# Mutating a minibinder against a Campylobacter isomerase

The starting design is an 84-residue minibinder that lays two helices across a loop-rich surface of N-(5'-phosphoribosyl)anthranilate isomerase from Campylobacter. Every structure and outcome here is a computational prediction, and none comes from an assay.

Target sequence: MKIKICGIKTISEAKSVCECEFDGVRVDFIGLIFADSKRKVSVETARDIANLAHKFGVKAVGVFSGIKFDEIASIVEFANLDVVQIYEKVEDKTKFGCEVWQVFSVGDSLPSFEGSYDKILFDTKGASKGGNGVKFDWDLLQGLDARFGLAGGIGVENLKDAMKLKPSFVDINSCIENEFGFKDIKKVYEILKIVSLGDLK

Starting design: MSLDLSPEARAIFEALLESPNPDMGEGFAAFLRRLKEEYGKDKAREEAAPYFRAIMEALDRQNPNADMEEALRRLESAVDEVLG

Here is the predicted structure of the unmutated complex.
Amino acid sequence: MKIKICGIKTISEAKSVCECEFDGVRVDFIGLIFADSKRKVSVETARDIANLAHKFGVKAVGVFSGIKFDEIASIVEFANLDVVQIYEKVEDKTKFGCEVWQVFSVGDSLPSFEGSYDKILFDTKGASKGGNGVKFDWDLLQGLDARFGLAGGIGVENLKDAMKLKPSFVDINSCIENEFGFKDIKKVYEILKIVSLGDLK
Amino acid sequence: MSLDLSPEARAIFEALLESPNPDMGEGFAAFLRRLKEEYGKDKAREEAAPYFRAIMEALDRQNPNADMEEALRRLESAVDEVLG
């Protein structure tokens, strides 16, 4: 199972997260938020962070909502992003020049899986863009015959339960932050440890 | 940032952003004491996060190899000491 840490805001934060390791397990993706959020980054900062992540073999995921697709494509090229994570329905994934993750927001039921994308990412419906720490009912995903990423309120306390759903990756943001919105490296380490021990099975 | 900073609070904060040196915890504490005086303890703590982030960004611009955990510890200590 792969690990995404979203809401990276500074180069030093990215470095500390990307350096973190337990028993050969590292972060696979970092998230850079371009949507209207307290975690939003400039395109220049995102480029510096993505270039740093690549030195560690970590992929940079741009998180987009409310941004024109032509602008997203320009940001992908400028910032050297590996993935577009997007909330709006994509009709043609080739517009972005990289891998596309379609967010499906989950309320009381699963939405239709419409659009053009490479991977599904489930998130909690009604949550603030860029994470708010709220979990949806994961029983809705039982028996689903599709590969997916899982987001929405994932942290140290519920990661083992999230892993029982066998997602392709988990996407973790606010639940591993300190009071001021920076990643708590001790919690990042605990995430890596839990994944390492869970993957032995 | 949501606060309309006084000229005095702004001057302290801008000086800290221009030179986030090893004493950044003391500088941030001085800024927070000014905010506490002007807005009260609870409002100052509620609004601290954007200023905290701005200092971390300024540190990155001056030294991208800075010890993030040490910087966070010093700034967090300043918040806890001044705003409890």
């Amino acid at each position: 199972m792969k690990i995404k840490i979203c809401g990276i805001k500074t180069i030093s934060e990215a470095k500390s997260v990307c350096e973190c390791e337990f028993d050969g397990v590292r972060v696979d993706f970092i998230g850079l938020i371009f949507a209207d959020s307290k975690r939003k980054v400039s395109v220049e900062t995102a480029r510096d962070i993505a270039n740093l992540a690549h030195k560690f073999g970590v992929k940079a995921v741009g998180v987009f909502s409310g941004i024109k697709f032509d602008e997203i494509a320009s940001i992908v090229e400028f910032a050297n992003l590996d993935v577009v994570q997007i909330y709006e329905k994509v009709e043609d994934k080739t517009k972005f020049g990289c891998e596309v993750w379609q967010v499906f927001s989950v309320g009381d039921s699963l939405p239709s899986f419409e659009g053009s994308y490479d991977k599904i990412l489930f998130d909690t419906k009604g949550a603030s863009k860029g994470g708010n720490g709220v979990k949806f009912d994961w029983d809705l995903l039982q028996g689903l015959d599709a590969r997916f990423g899982l987001a929405g309120g994932i942290g140290v306390e519920n990661l083992k339960d999230a892993m029982k759903l066998k997602p392709s990756f988990v996407d973790i943001n606010s639940c591993i932050e300190n009071e001021f919105g920076f990643k708590d490296i001790k919690k990042v380490y605990e995430i890596l440890k839990i994944v390492s021990l869970g993957d032995l099975k | 940032m949501s606060l309309d900073l006084s000229p005095e609070a702004r001057a302290i904060f801008e000086a800290l952003l221009e030179s986030p040196n090893p004493d950044m915890g003391e500088g941030f504490a001085a800024f927070l004491r000014r905010l506490k005086e002007e807005y009260g303890k609870d409002k100052a703590r509620e609004e601290a996060a954007p200023y905290f982030r701005a200092i971390m960004e300024a540190l990155d611009r001056q030294n991208p190899n800075a010890d993030m955990e040490e910087a966070l510890r010093r700034l967090e200590s300043a918040v806890d000491e001044v705003l409890g």

Binder helices 3 and 4 gather around the target's Phe180 and Phe182. Nearby, binder Asp60 hydrogen-bonds to the start of a target helix at Ile11 and Ser12, while binder Arg45 forms a salt bridge with target Glu179. Each step tests one binder mutation against the working design, the best version so far.

## Step 1: p.Met24Ile

The p.Met24Ile variant is predicted to perform better against the target than the starting design. Neither methionine nor isoleucine makes a lasting target contact from this helix 2 position, and binder Met68 loses touch with target Phe182, so the contacts do not explain the gain. Ile24 joins the working design.

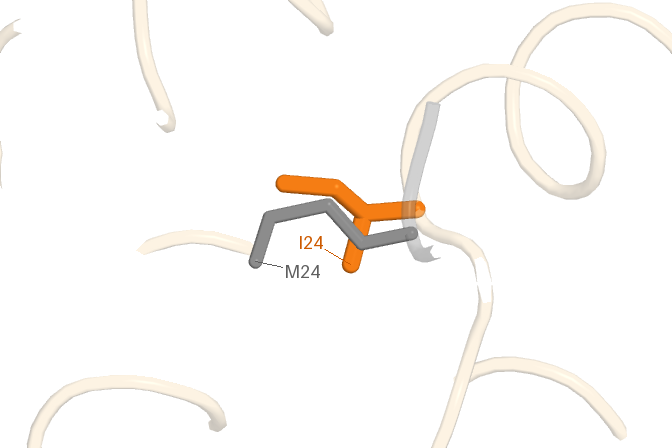
The p.Met24Ile site, with the old side chain gray and the new one orange; target residues, blue in close-ups, are too distant to appear. These views use one predicted model apiece and draw its polar contacts as dashes; a bond that most other predictions lack is treated as absent in the text.

## Step 2: p.Glu69Ile

Predicted engagement of the target wanes sharply with p.Glu69Ile. Glu69, on helix 4, rests against target Ile185, but the variant cannot be placed reliably on the target. A hydrophobic neighbour might seem to invite isoleucine; perhaps its branched shape fits less well than flexible glutamate. Glu69 stays.

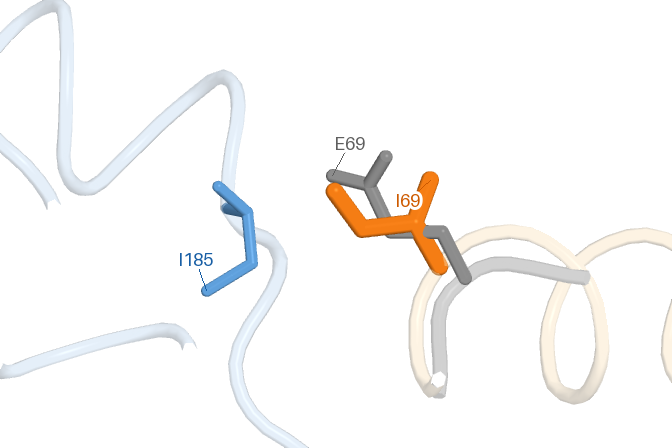
The p.Glu69Ile mutation beside target Ile185.

## Step 3: p.Glu57Arg

If p.Glu57Arg is made, binding is expected to be much poorer. Glu57, on helix 3, only grazes target Thr10, yet with arginine no dependable binding arrangement emerges. The new positive charge may be repelled by the target's nearby Lys9, Lys38, Arg39 and Lys40. The mutation is dropped.

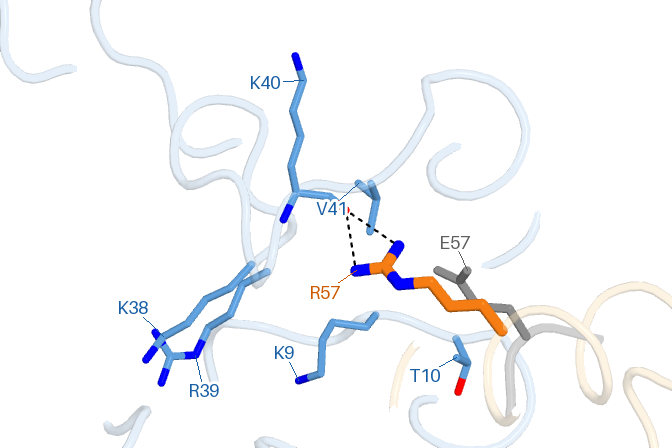
The p.Glu57Arg mutation with target Lys9, Thr10 and Lys38 through Val41.

## Step 4: p.Val79Ala

The prediction for p.Val79Ala is a looser binder than the working design. Both side chains reach target Phe180 from helix 4, but alanine probably covers less of the ring. Binder Glu76 gains packing against target Asn178, while binder Asp80 comes close to target Glu179, a pairing of negative charges that may add to the cost. Val79 stays.

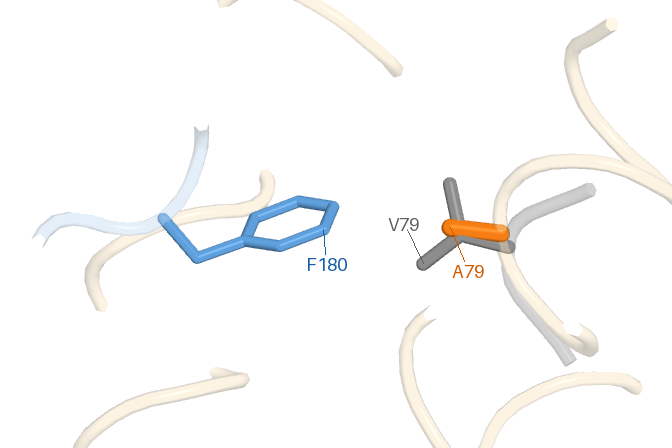
The p.Val79Ala mutation beside target Phe180.

## Step 5: p.Leu72Tyr

For the p.Leu72Tyr variant, modelled binding deteriorates greatly. Leu72, on helix 4, lies against target Phe182, and tyrosine leaves the binder's placement uncertain. Its larger, rigid ring and polar hydroxyl may not fit the space leucine fills. The working design keeps leucine.

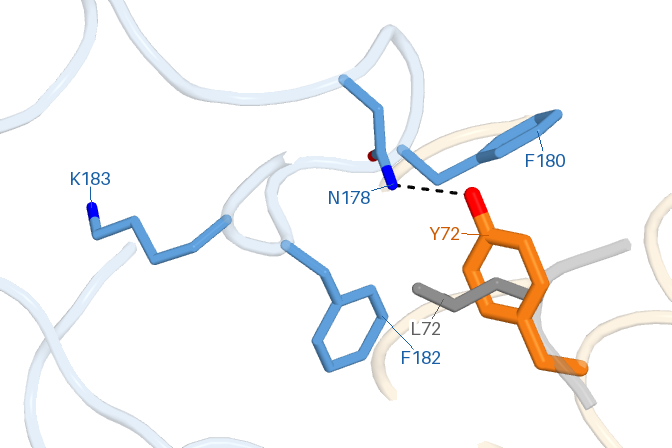
The p.Leu72Tyr mutation with target Asn178, Phe180, Phe182 and Lys183.

## Step 6: p.Leu72Ala

The p.Leu72Ala variant is predicted to perform far worse than the working design. No convincing complex emerges, plausibly because alanine is too short to replace leucine's contact with target Phe182. Together with the tyrosine result, this suggests a need for a medium-sized hydrophobic side chain. Leu72 remains.

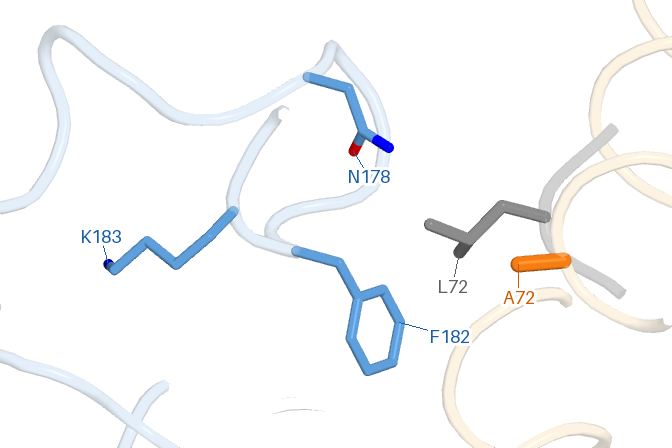
The p.Leu72Ala mutation with target Asn178, Phe182 and Lys183.

## Step 7: p.Phe52Val

Computed engagement of the target falls steeply with p.Phe52Val. From helix 3, Phe52 touches both Phe180 and Phe182 of the target, whereas the valine variant has no clear docking position. A small branched side chain probably cannot bridge the two rings. Phe52 is retained.

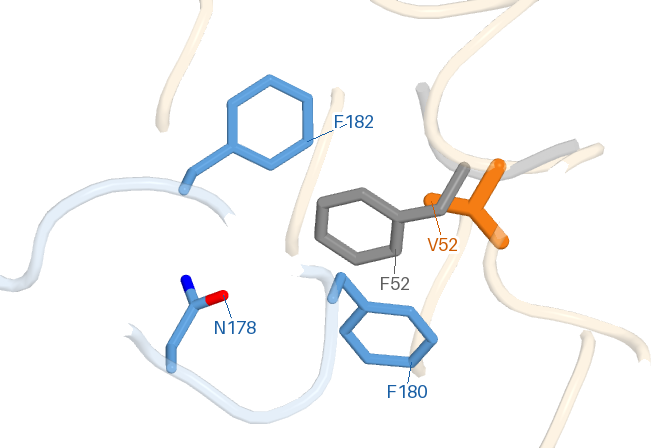
The p.Phe52Val mutation with target Asn178, Phe180 and Phe182.

## Step 8: p.Met68Tyr

If p.Met68Tyr is made, binding is expected to be much better. In the working design, Met68 on helix 4 touches target Ser12 and Glu13. Tyrosine keeps those contacts, extends to target Ser16, Phe182 and Ile185, and hydrogen-bonds to target Glu13 and the backbone of target Lys183. Binder Asn65 also regains a hydrogen bond to target Lys15 seen in the starting design.

Tyrosine seems to suit this mixed surface, offering a ring for the nonpolar neighbours and a hydroxyl for the polar ones. Tyr68 is carried forward alongside Ile24.

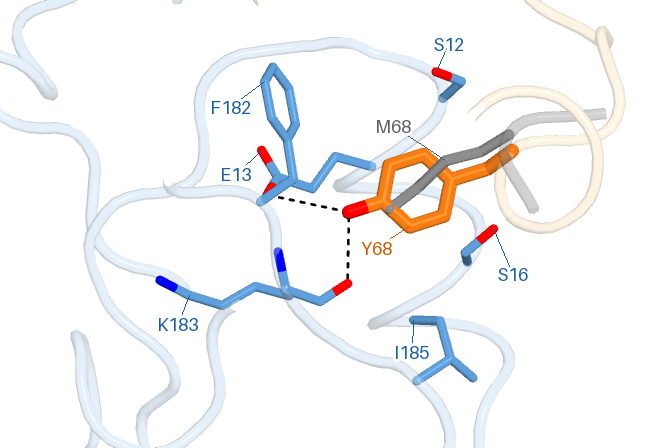
The p.Met68Tyr mutation with target Ser12, Glu13, Ser16, Phe182, Lys183 and Ile185.

## Step 9: p.Met56Gly

With p.Met56Gly, the predicted outcome is a far looser binder. Met56 leans on target Phe182 from helix 3, and the glycine variant cannot be positioned with confidence. Glycine removes the side chain and makes the backbone more flexible, either of which could hurt. Met56 stays.

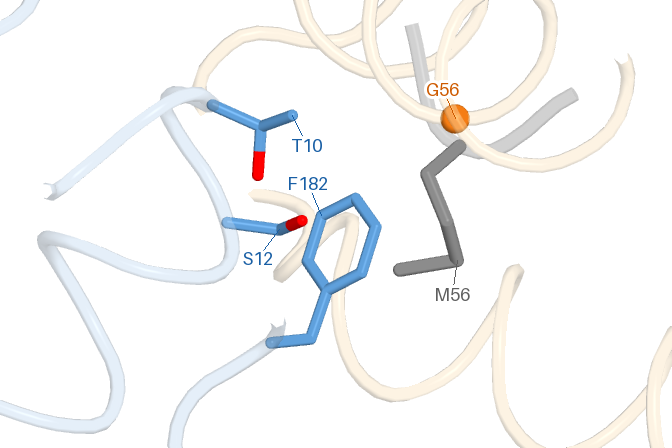
The p.Met56Gly variant laid onto the working design's pose, with target Thr10, Ser12 and Phe182.

## Step 10: p.Ala49Met

For p.Ala49Met, predicted binding deteriorates severely. Ala49, on helix 3, already reaches target Phe180 with just a methyl group, and methionine yields no trustworthy complex. The likely problem is crowding where the helix passes close to the ring. The mutation is set aside.

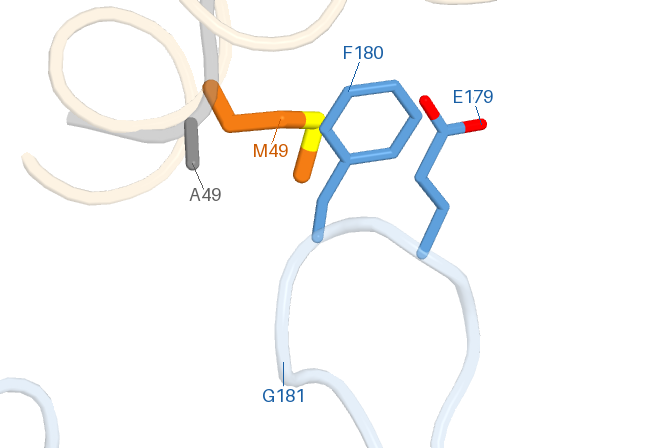
The p.Ala49Met variant laid onto the working design's pose, with target Glu179, Phe180 and Gly181.

## Step 11: p.Asp60Gln

The p.Asp60Gln variant performs far worse than the working design in the predictions. Asp60, on helix 3, nestles against target Thr10 and Ile11 and hydrogen-bonds to the target backbone at Ile11 and Ser12, as well as to that serine's side chain. With glutamine, the binding mode becomes uncertain.

The first turn of a helix exposes backbone NH groups that welcome a negative charge, so longer, neutral glutamine may be a poor substitute. Asp60 stays.

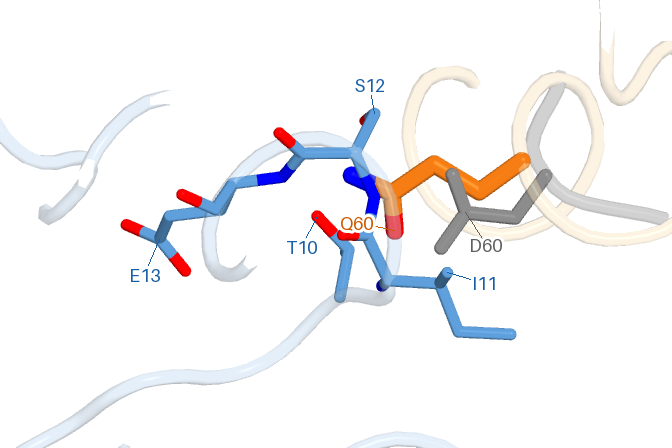
The p.Asp60Gln variant laid onto the working design's pose, with target Thr10 through Glu13.

## Step 12: p.Asp60Glu

Modelled engagement of the target drops sharply with p.Asp60Glu. The binder adopts a different pose, in which Glu60 has no consistent target partner in place of aspartate's hydrogen bonds. The charge is unchanged, so the extra methylene group probably spoils the geometry. Aspartate is kept.

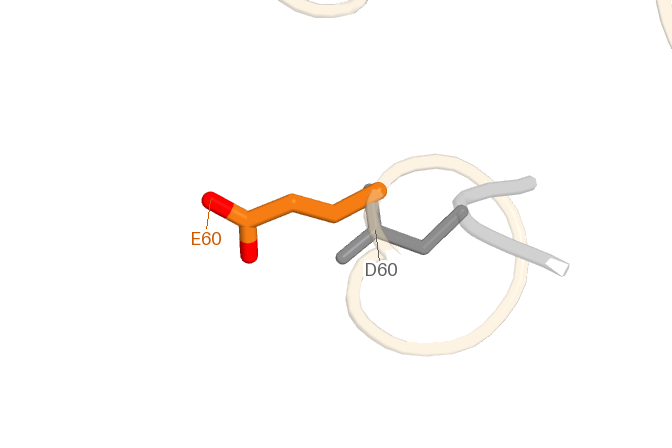
The p.Asp60Glu site, with the old binder laid onto the new pose and no target residue near enough to draw.

## Step 13: p.Glu57Phe

If p.Glu57Phe is made, binding is expected to be comparable to that of the working design. Where glutamate brushes target Thr10, phenylalanine contacts target Lys9, Thr10 and Phe182, and binder Pro64 now meets target Ile11. However, binder Arg53 loses its contact with target Lys9 and its hydrogen bonds to the target backbone at Lys38 and Lys40.

The gains and losses may cancel. Glutamate's charge appears dispensable, which supports the idea that arginine's own charge is the trouble in step 3. Glu57 stays.

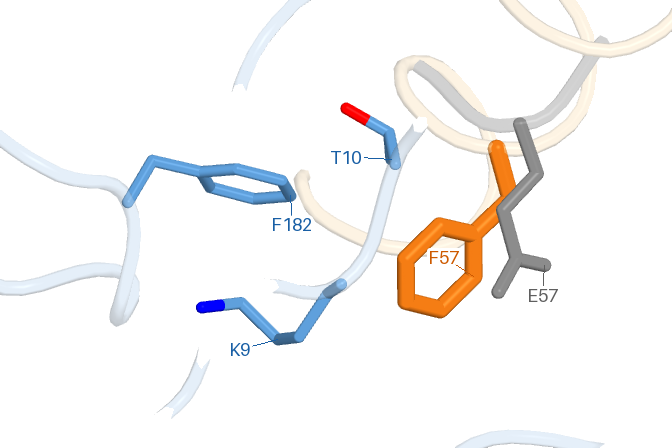
The p.Glu57Phe mutation with target Lys9, Thr10 and Phe182.

## Step 14: p.Met56Ser

The computed verdict on p.Met56Ser is a much looser binder. Methionine's contact with target Phe182 gives way to a complex with no well-defined arrangement. Since serine and glycine both fare badly, the missing hydrophobic reach is a likelier cause than backbone flexibility alone. Met56 remains.

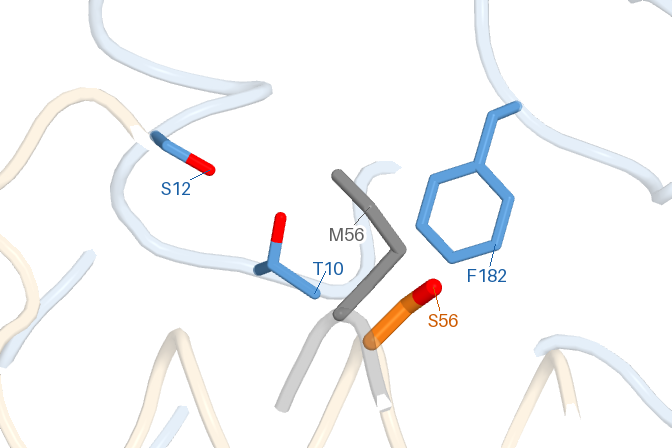
The p.Met56Ser variant laid onto the working design's pose, with target Thr10, Ser12 and Phe182.

## Step 15: p.Asp60Asn

For p.Asp60Asn, predicted binding deteriorates greatly. Asparagine nearly matches aspartate's shape, yet the variant finds no reliable seat on the target. Its neutral amide may be a weaker partner for target Ile11 and Ser12. Taken together, the substitutions here suggest that both length and charge matter. Asp60 is retained.

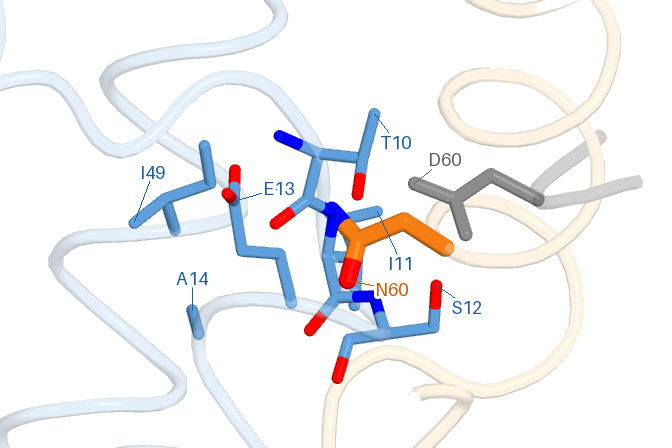
The p.Asp60Asn variant laid onto the working design's pose, with target Thr10 through Ala14 and Ile49.

## Step 16: p.Ala49Gly

The p.Ala49Gly variant is predicted to perform on par with the working design. Alanine sits against target Phe180, while glycine only skims it. The methyl group apparently contributes little, and the position seems mainly to need a small residue. With no clear gain, Ala49 stays.

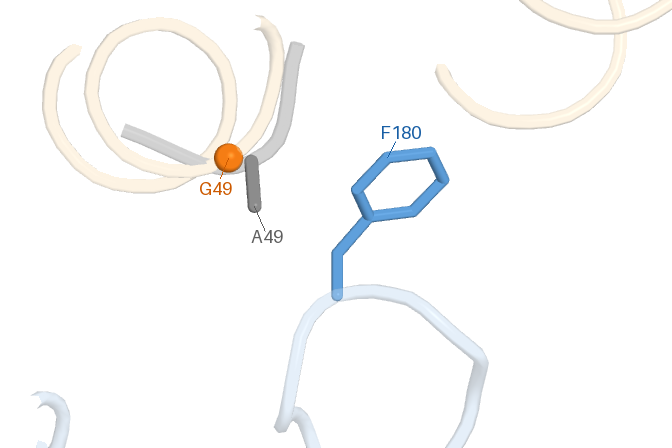
The p.Ala49Gly mutation beside target Phe180.

## Step 17: p.Glu76Gln

Predicted engagement of the target is essentially unchanged with p.Glu76Gln. Both side chains touch target Phe180 from helix 4, but the hydrogen bond shifts from target Asn178 to target Glu179. Binder Asp80 also approaches the like-charged Glu179, and binder Asp60 loses its packing against target Thr10. A negative charge at position 76 seems optional, but the mutation is not carried forward.

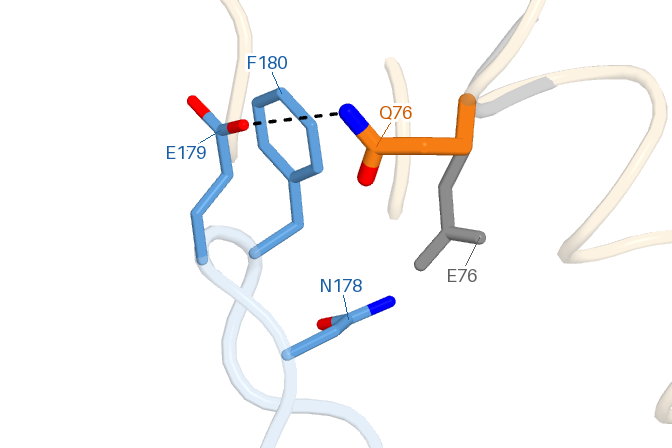
The p.Glu76Gln mutation with target Asn178, Glu179 and Phe180.

## The final design: p.Met24Ile + p.Met68Tyr

The best design overall is p.Met24Ile + p.Met68Tyr. It is predicted to bind far better than the starting design, with a confidently modelled interface.

Final sequence: MSLDLSPEARAIFEALLESPNPDIGEGFAAFLRRLKEEYGKDKAREEAAPYFRAIMEALDRQNPNADYEEALRRLESAVDEVLG

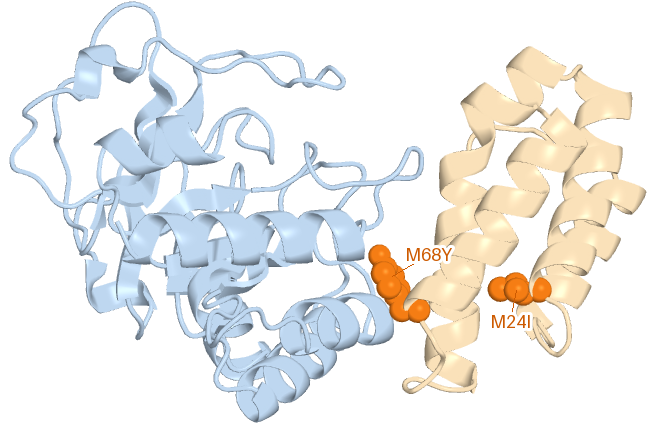
The whole final complex, with the target pale blue, the binder pale orange and the side chains from p.Met24Ile + p.Met68Tyr as orange spheres.

## What this target wants from a binder

The predictions favor a closely fitted hydrophobic cradle around target Phe180 and Phe182. On the binder, that means an aromatic ring at 52, a long nonpolar side chain at 56, leucine at 72, valine over alanine at 79 and a small residue at 49. They also favor aspartate at 60, short and charged, against the start of the target helix, and tyrosine at 68 to combine packing with hydrogen bonds. Isoleucine at 24 is preferred for reasons the contacts leave open.

Binder positions 57 and 76 allow some freedom, accepting phenylalanine and glutamine respectively. The predictions argue against shrinking 52, 56 or 79, adding bulk at 49, making 72 much larger or smaller, putting isoleucine at 69 or arginine at 57, and replacing Asp60 with even its closest chemical relatives.